Client: The target is a VOC domain-containing protein from Pseudomonas, possibly just one domain of it.

Target sequence: MSTRIFVNLPVKDLDRSMAFYERLDFELDLRFTNDSSACLEIADGLYLMLLTEARFRERIGGPSCDAQRSSEVLVSLALDSHQEVDKLLNKAVAAGARVHGEPQDHDFLHARTFRDPDGHLWELVHQYPDVV

Starting minibinder, 80 residues: GKLIYVSGIPIIVDSEEEAREAAEELYKVVLKAPNLQAQRRLLIKLQKRLGEESNEELNASTPEGKKKFLEILEEVAKEQ

Co-folded model of the target and the binder:
């Protein structure tokens, strides 16, 4: 069994966030889903835990940040190609994401950034094949 | 048997195979819902309904418990 990652994000409206990430083709993981949380599988071993704000504050034992006002974390997904980056960004925009900043087009990488409905910042990146 | 949780549902099983079979049946029912919100709502209904049953009634190591489990899955799925 390999190490797995669960990125836990507070959301104001669980149904809204689930609808957004469904458009990105994330799938529901029943093992960790309940009335105050939804676990979505991004890929094997990569999970997104959407928590109501109340559940999130309970989990961390304190107040949560407002991602609409500032960012503490940038979640980066490394994808297999330039096309996969653009494809996923297009799905996010169609689902209501806000594009953040300008495209990063360099000989060694392609990157795009967006904010989800709660303002959480996501980066989609492809590093061309000679990256170590 | 051993009490385990399959997607938040308490079930008594005798083996990992029985746990996997229960999970497969649960996934079959839940994934028929048309979207993630509906799938989550159905899962929550199942968690409540099967959590209200006694552990003895949800003993998937017995034919009676397996039958009860499948019956509740079917019943809740029909409620949409």
């Amino acid at each position: 069994m390999s190490t797995r990652i669960f990125v836990n994000l507070p959301v104001k409206d669980l149904d809204r966030s689930m609808a957004f990430y469904e458009r990105l083709d994330f799938e529901l993981d029943l093992r960790f889903t309940n009335d105050s949380s939804a676990c979505l599988e991004i890929a094997d071993g990569l999970y997104l835990m959407l928590l109501t704000e109340a559940r999130f504050r309970e989990r961390i034992g304190g107040p949560s940040c407002d991602a609409q006002r500032s960012s503490e974390v940038l979640v980066s997904l490394a994808l297999d190609s330039h096309q996969e980056v653009d494809k996923l960004l297009n799905k996010a925009v169609a689902a209501g994401a806000r594009v953040h900043g300008e495209p990063q087009d360099h000989d060694f990488l392609h990157a795009r950034t967006f904010r989800d409905p709660d303002g959480h910042l996501w980066e989609l990146v492809h590093q061309y094949p000679d990256v170590v | 048997g051993k009490l385990i949780y399959v997607s938040g549902i308490p079930i008594i099983v005798d083996s990992e195979e029985e746990a996997r079979e229960a999970a497969e049946e649960l996934y079959k029912v839940v994934l028929k819902a048309p979207n993630l919100q509906a799938q989550r709502r159905l899962l929550i209904k199942l968690q409540k309904r099967l959590g209200e049953e006694s552990n003895e009634e949800l003993n998937a190591s017995t034919p009676e418990g397996k039958k009860k489990f499948l019956e509740i899955l079917e019943e809740v799925a029909k409620e949409q």

Where is the site?

Consultant: It spans a target helix bearing Asp15, Met18 and Glu22, nearby strands, and a loop including Leu28, Leu30 and Thr33 to Asp35. The binder faces it mainly with its first two helices. Every structure and outcome here is computed; none is measured.

Client: Each trial alters the incumbent, the best binder so far. Is L26F with N35R predicted to strengthen or weaken binding?

Consultant: Predicted to weaken it greatly. Binder Leu26, in helix 1, rests against target Leu30, while loop residue Asn35 grazes target Glu22. With both enlarged, no reliable pose emerges, and the blame cannot be divided.

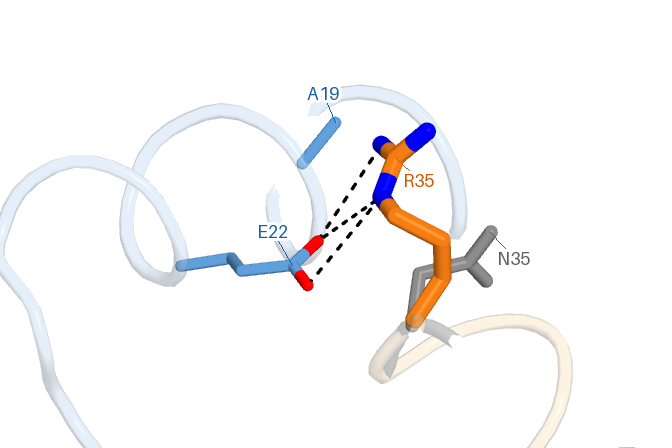
N35R near target Ala19 and Glu22, with the old side chain gray, the new orange and target residues blue. These views use one predicted model apiece and draw its polar contacts as dashes; only those that persist from model to model count as bonds in the text.

Client: Would the predicted binding of I44V be weaker than the incumbent's, or stronger?

Consultant: Stronger, by prediction, so it is kept. In helix 2, valine covers target Asn34 and Asp35 as isoleucine does. Binder Gln37 gains target Ala19, but binder Leu26 loses target Leu30, Tyr27 its backbone hydrogen bond there, and Arg40 its packing on target Asp35. The smaller side chain may fit more comfortably, though the contacts don't explain the gain.

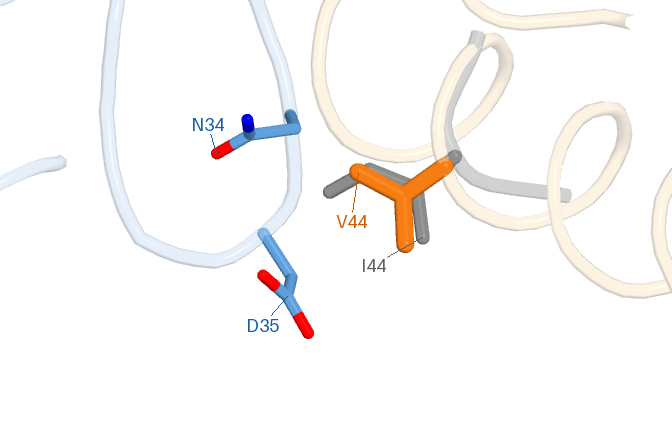
I44V beside target Asn34 and Asp35.

Client: Does predicted binding get worse or better with Y27V and R40T?

Consultant: Far worse, the prediction says, with no dependable pose. Binder Tyr27 lies against target Leu30. Arg40, in helix 2, packs against target Leu14, Met18 and Thr33, forms a salt bridge with Asp15, and hydrogen-bonds to the backbone of Asn34 and Asp35. Threonine presumably cannot span that network, though both replacements may contribute.

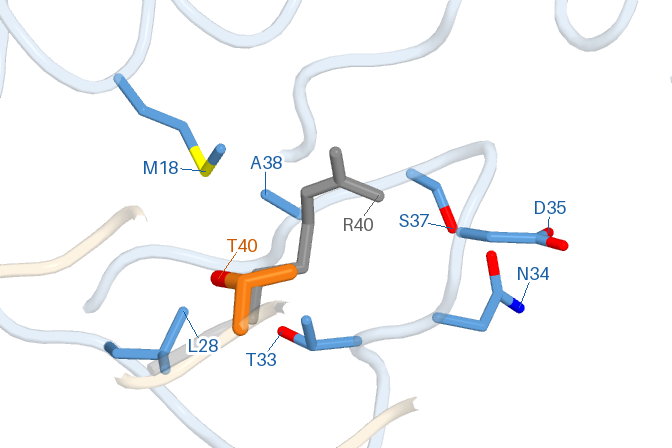
R40T amid target Met18, Thr33, Asn34 and Asp35.

Client: What is the expected affinity change for Y27D with L31R?

Consultant: An increase, and both are carried forward. In helix 1, Asp27 gives up most of tyrosine's contact with target Leu30. But where Leu31 has no steady partner, arginine reaches target Leu30 and hydrogen-bonds to the Leu28 backbone. That bond plausibly helps, though neither replacement is tested alone.

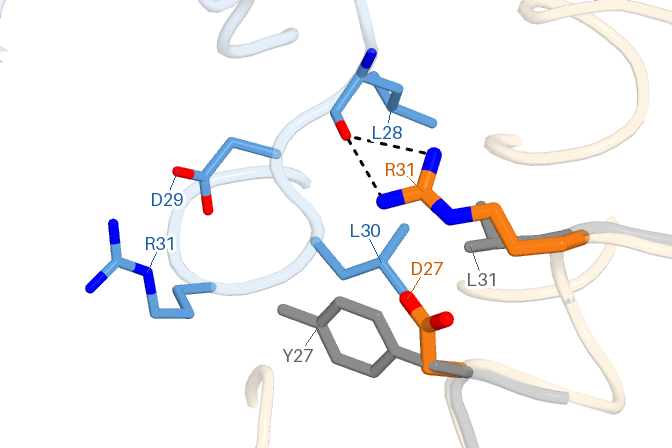
L31R and Y27D by target Leu28 and Leu30.

Client: Is R31Y with Q47M harmful or helpful?

Consultant: Very harmful, by prediction, leaving no trustworthy pose. Binder Arg31 bonds to the backbone of target Leu28, and Gln47, in helix 2, to that of Thr33 while touching Asn34. Methionine cannot donate such a bond and tyrosine has different geometry, so two anchors may go together.

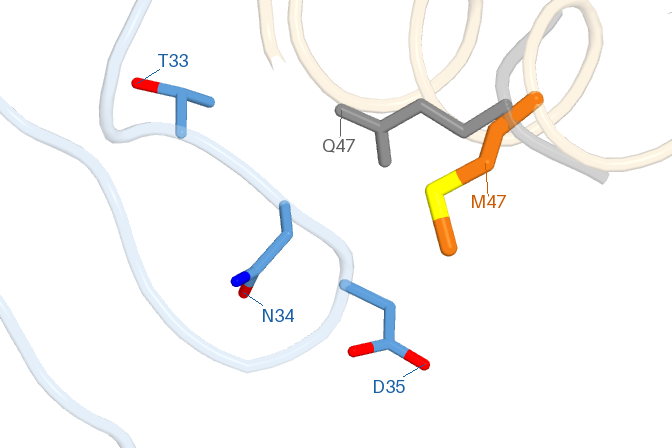
Q47M, laid onto the incumbent's pose, near target Thr33, Asn34 and Asp35.

Client: Is Q37V with I72T predicted to strengthen or weaken binding?

Consultant: Predicted to strengthen it, making this the incumbent. Binder Gln37, in helix 2, touches target Asp15 and Ala19; valine keeps only Asp15. Position 72, in helix 3, has no steady target contact either way. The contacts reveal neither the reason nor which replacement matters.

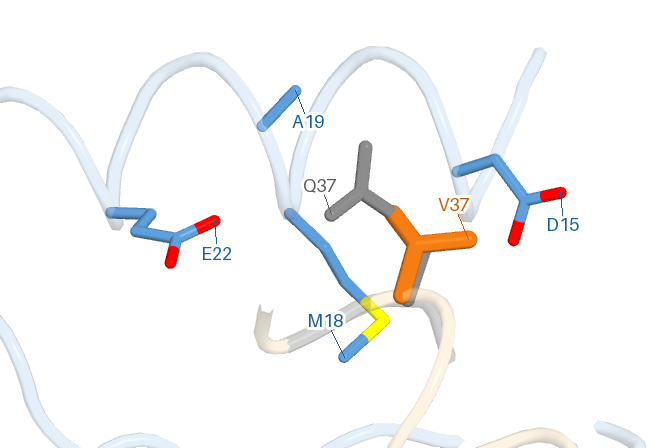
Q37V facing target Asp15, Met18, Ala19 and Glu22.

Client: Would L36F with R40N make the modelled binding weaker, or stronger?

Consultant: Much weaker, as modelled. In helix 2, Phe36 keeps leucine's packing and backbone hydrogen bond with target Glu22 and spreads onto Met18, Phe26, Glu27, Leu28 and Leu40. Binder Asn40, however, retains only target Met18. Extra hydrophobic contact apparently cannot repay the loss of arginine's salt bridge and hydrogen bonds.

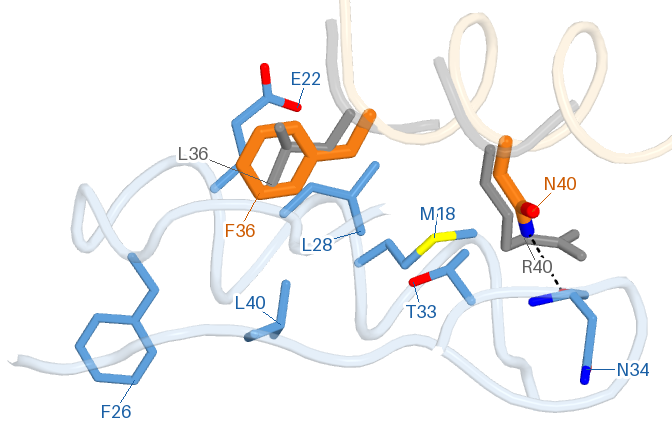
R40N and L36F among target Met18, Glu22, Phe26 and Thr33.

Client: Does computed binding get worse or better with L26F and R31K?

Consultant: Much worse, in the prediction. Binder Phe26 reaches target Leu30, which Leu26 no longer does. Lys31 preserves arginine's bond to target Leu28 and packs against Leu28 and Leu30. The contacts don't explain the drop, but L26F features in both this setback and the first, perhaps by crowding helix 1.

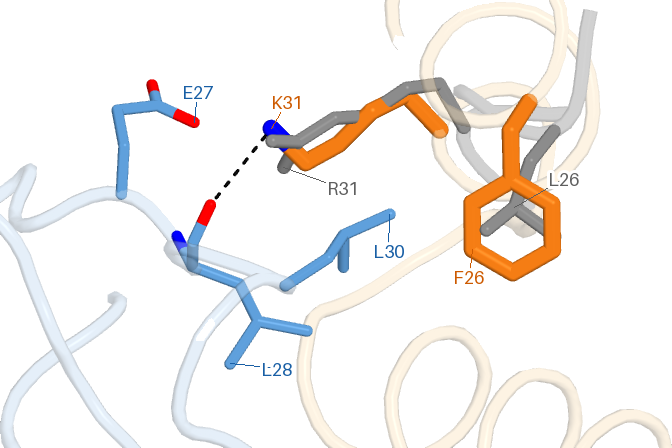
R31K and L26F near target Glu27, Leu28 and Leu30.

Client: What is the expected affinity change for N35T?

Consultant: None to speak of, so the incumbent stays. Either small polar side chain in this binder loop merely brushes target Glu22.

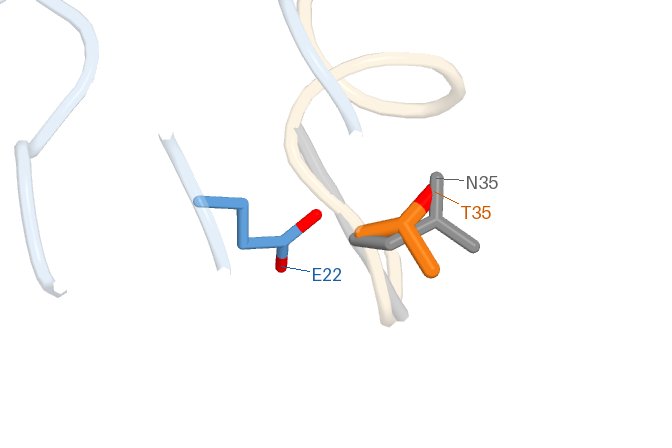
N35T next to target Glu22.

Client: Is L36I with L43M harmful or helpful?

Consultant: Harmful, the modelling suggests. Binder Ile36 keeps target Glu22 and adds Met18 and Leu28. Further along helix 2, Leu43 sits against target Leu30 and Thr33, whereas methionine holds only Leu30. Binder Arg40 also loses its bond to target Asp35, so the hold on that loop may loosen.

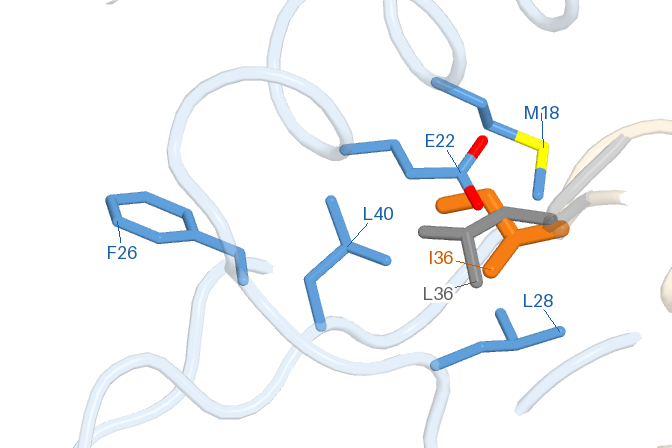
L36I near target Met18, Glu22 and Leu28.

Client: Is P34M with V37L predicted to strengthen or weaken binding?

Consultant: Predicted to weaken it sharply, with no convincing pose. Binder Pro34 only skims target Glu22, but its ring may stiffen the loop before helix 2. Leucine may also fit poorly where Val37 meets target Asp15. Either could be responsible.

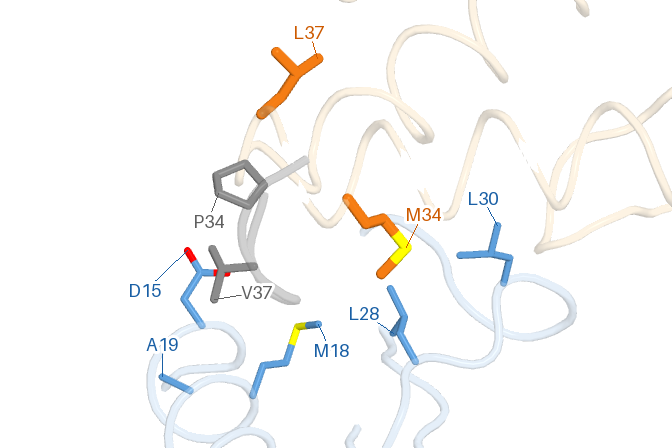
V37L and P34M, laid onto the incumbent's pose, near target Asp15, Met18 and Leu28.

Client: Would S7Q with R31E make the predicted binding weaker, or stronger?

Consultant: Weaker, the prediction indicates. Binder loop position 7 touches target Leu30 as either serine or glutamine. Glu31 loses arginine's hydrogen bond to the target Leu28 backbone, a plausible cause, since a carboxylate cannot donate to a carbonyl.

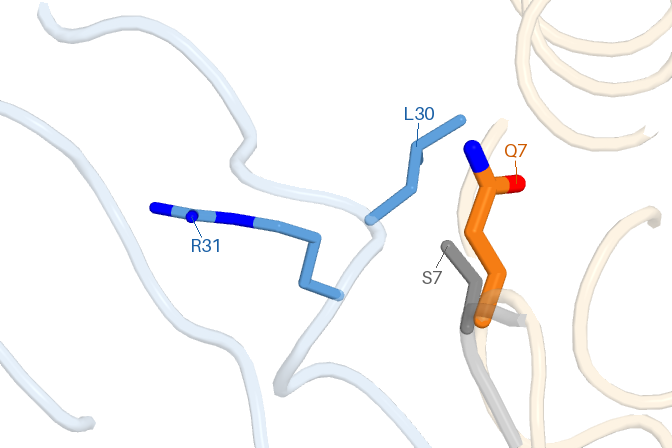
S7Q beside target Leu30 and Arg31.

Client: Is binding expected to get worse or better with N59D?

Consultant: Most likely neither, and the incumbent stands. This binder loop position has no steady target contact with or without the charge.

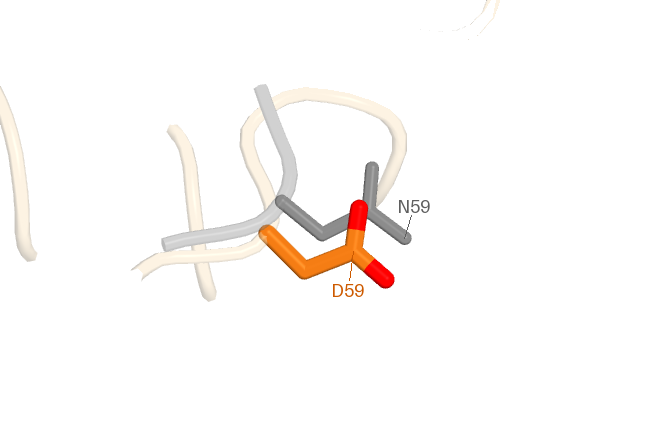
N59D, with no target residue close enough to draw.

Client: What is the expected affinity change for L43R?

Consultant: A large decrease. Binder Arg43 still touches target Leu30 and gains a bond to its backbone, but loses leucine's contact with Thr33. Binder Gln47 lets go of target Thr33 and Asn34, and Ser7 of Leu30. A long, charged side chain seems to disrupt this snug patch.

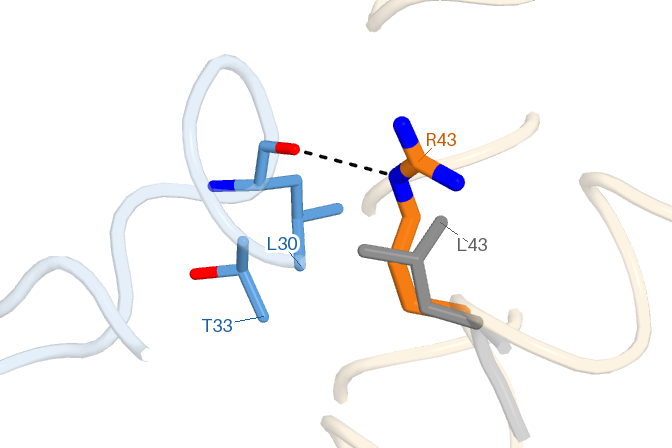
L43R against target Leu30 and Thr33.

Client: Is Q39E with L43T harmful or helpful?

Consultant: Predicted to be very harmful; the pose becomes uncertain. Binder Gln39, in helix 2, scarcely meets target Leu28, and glutamate puts charge near that nonpolar residue. Threonine is probably too short to replace binder Leu43 against target Leu30 and Thr33. Their effects aren't separable.

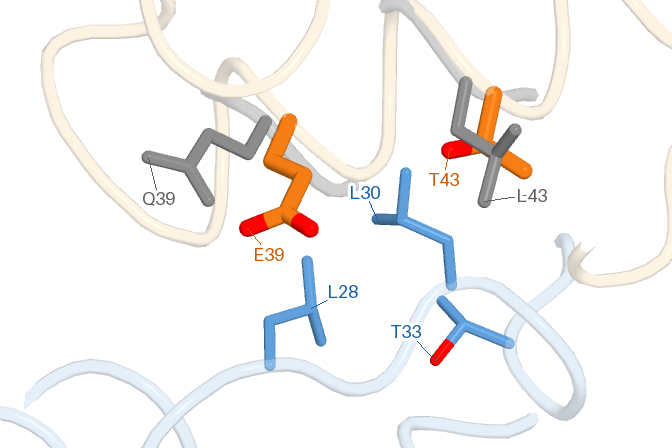
L43T and Q39E, laid onto the incumbent's pose, near target Leu28, Leu30 and Thr33.

Client: Is R40Q with L43F predicted to strengthen or weaken binding?

Consultant: Predicted to weaken it severely. Of arginine's partners, binder Gln40 keeps only target Met18 and the Asn34 backbone, losing the Asp15 salt bridge. Phe43 preserves leucine's contacts, yet binder Gln47 again releases target Thr33 and Asn34. Lost charge and added bulk could both matter.

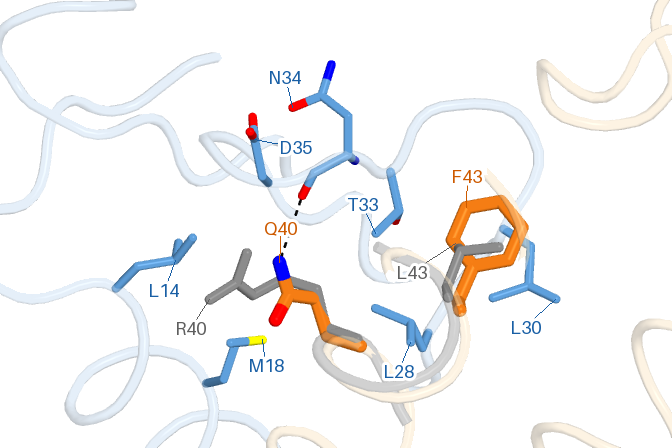
R40Q and L43F among target Met18, Leu30, Thr33 and Asn34.

Client: Which design is best overall?

Consultant: The one carrying Y27D, L31R, Q37V, I44V and I72T. It is predicted to bind far better than the start, with a confidently modelled interface.

Final sequence: GKLIYVSGIPIIVDSEEEAREAAEELDKVVRKAPNLVAQRRLLVKLQKRLGEESNEELNASTPEGKKKFLETLEEVAKEQ

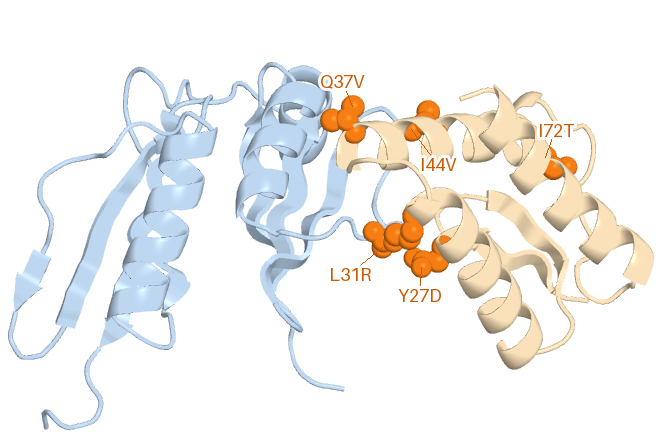
The final complex, target pale blue and binder pale orange, with changed side chains as orange spheres.

Client: What does this target want from a binder?

Consultant: The predictions favor arginine at binder position 40, bridging target Asp15 and the Asn34–Asp35 backbone, with Arg41 also pairing with Asp15. They favor Leu43 against target Leu30 and Thr33, supported at Leu30 by binder Ser7 and Val30. Binder Arg31 and Gln47 suit the target loop's backbone as hydrogen-bond donors. Binder Leu36 holds target Glu22, and compact valines serve at 37 and 44.

They disfavor arginine at 43 and, on evidence from paired replacements only, shorter side chains at 40, phenylalanine at 26 and an acid at 31. More contact alone does not ensure better predicted binding.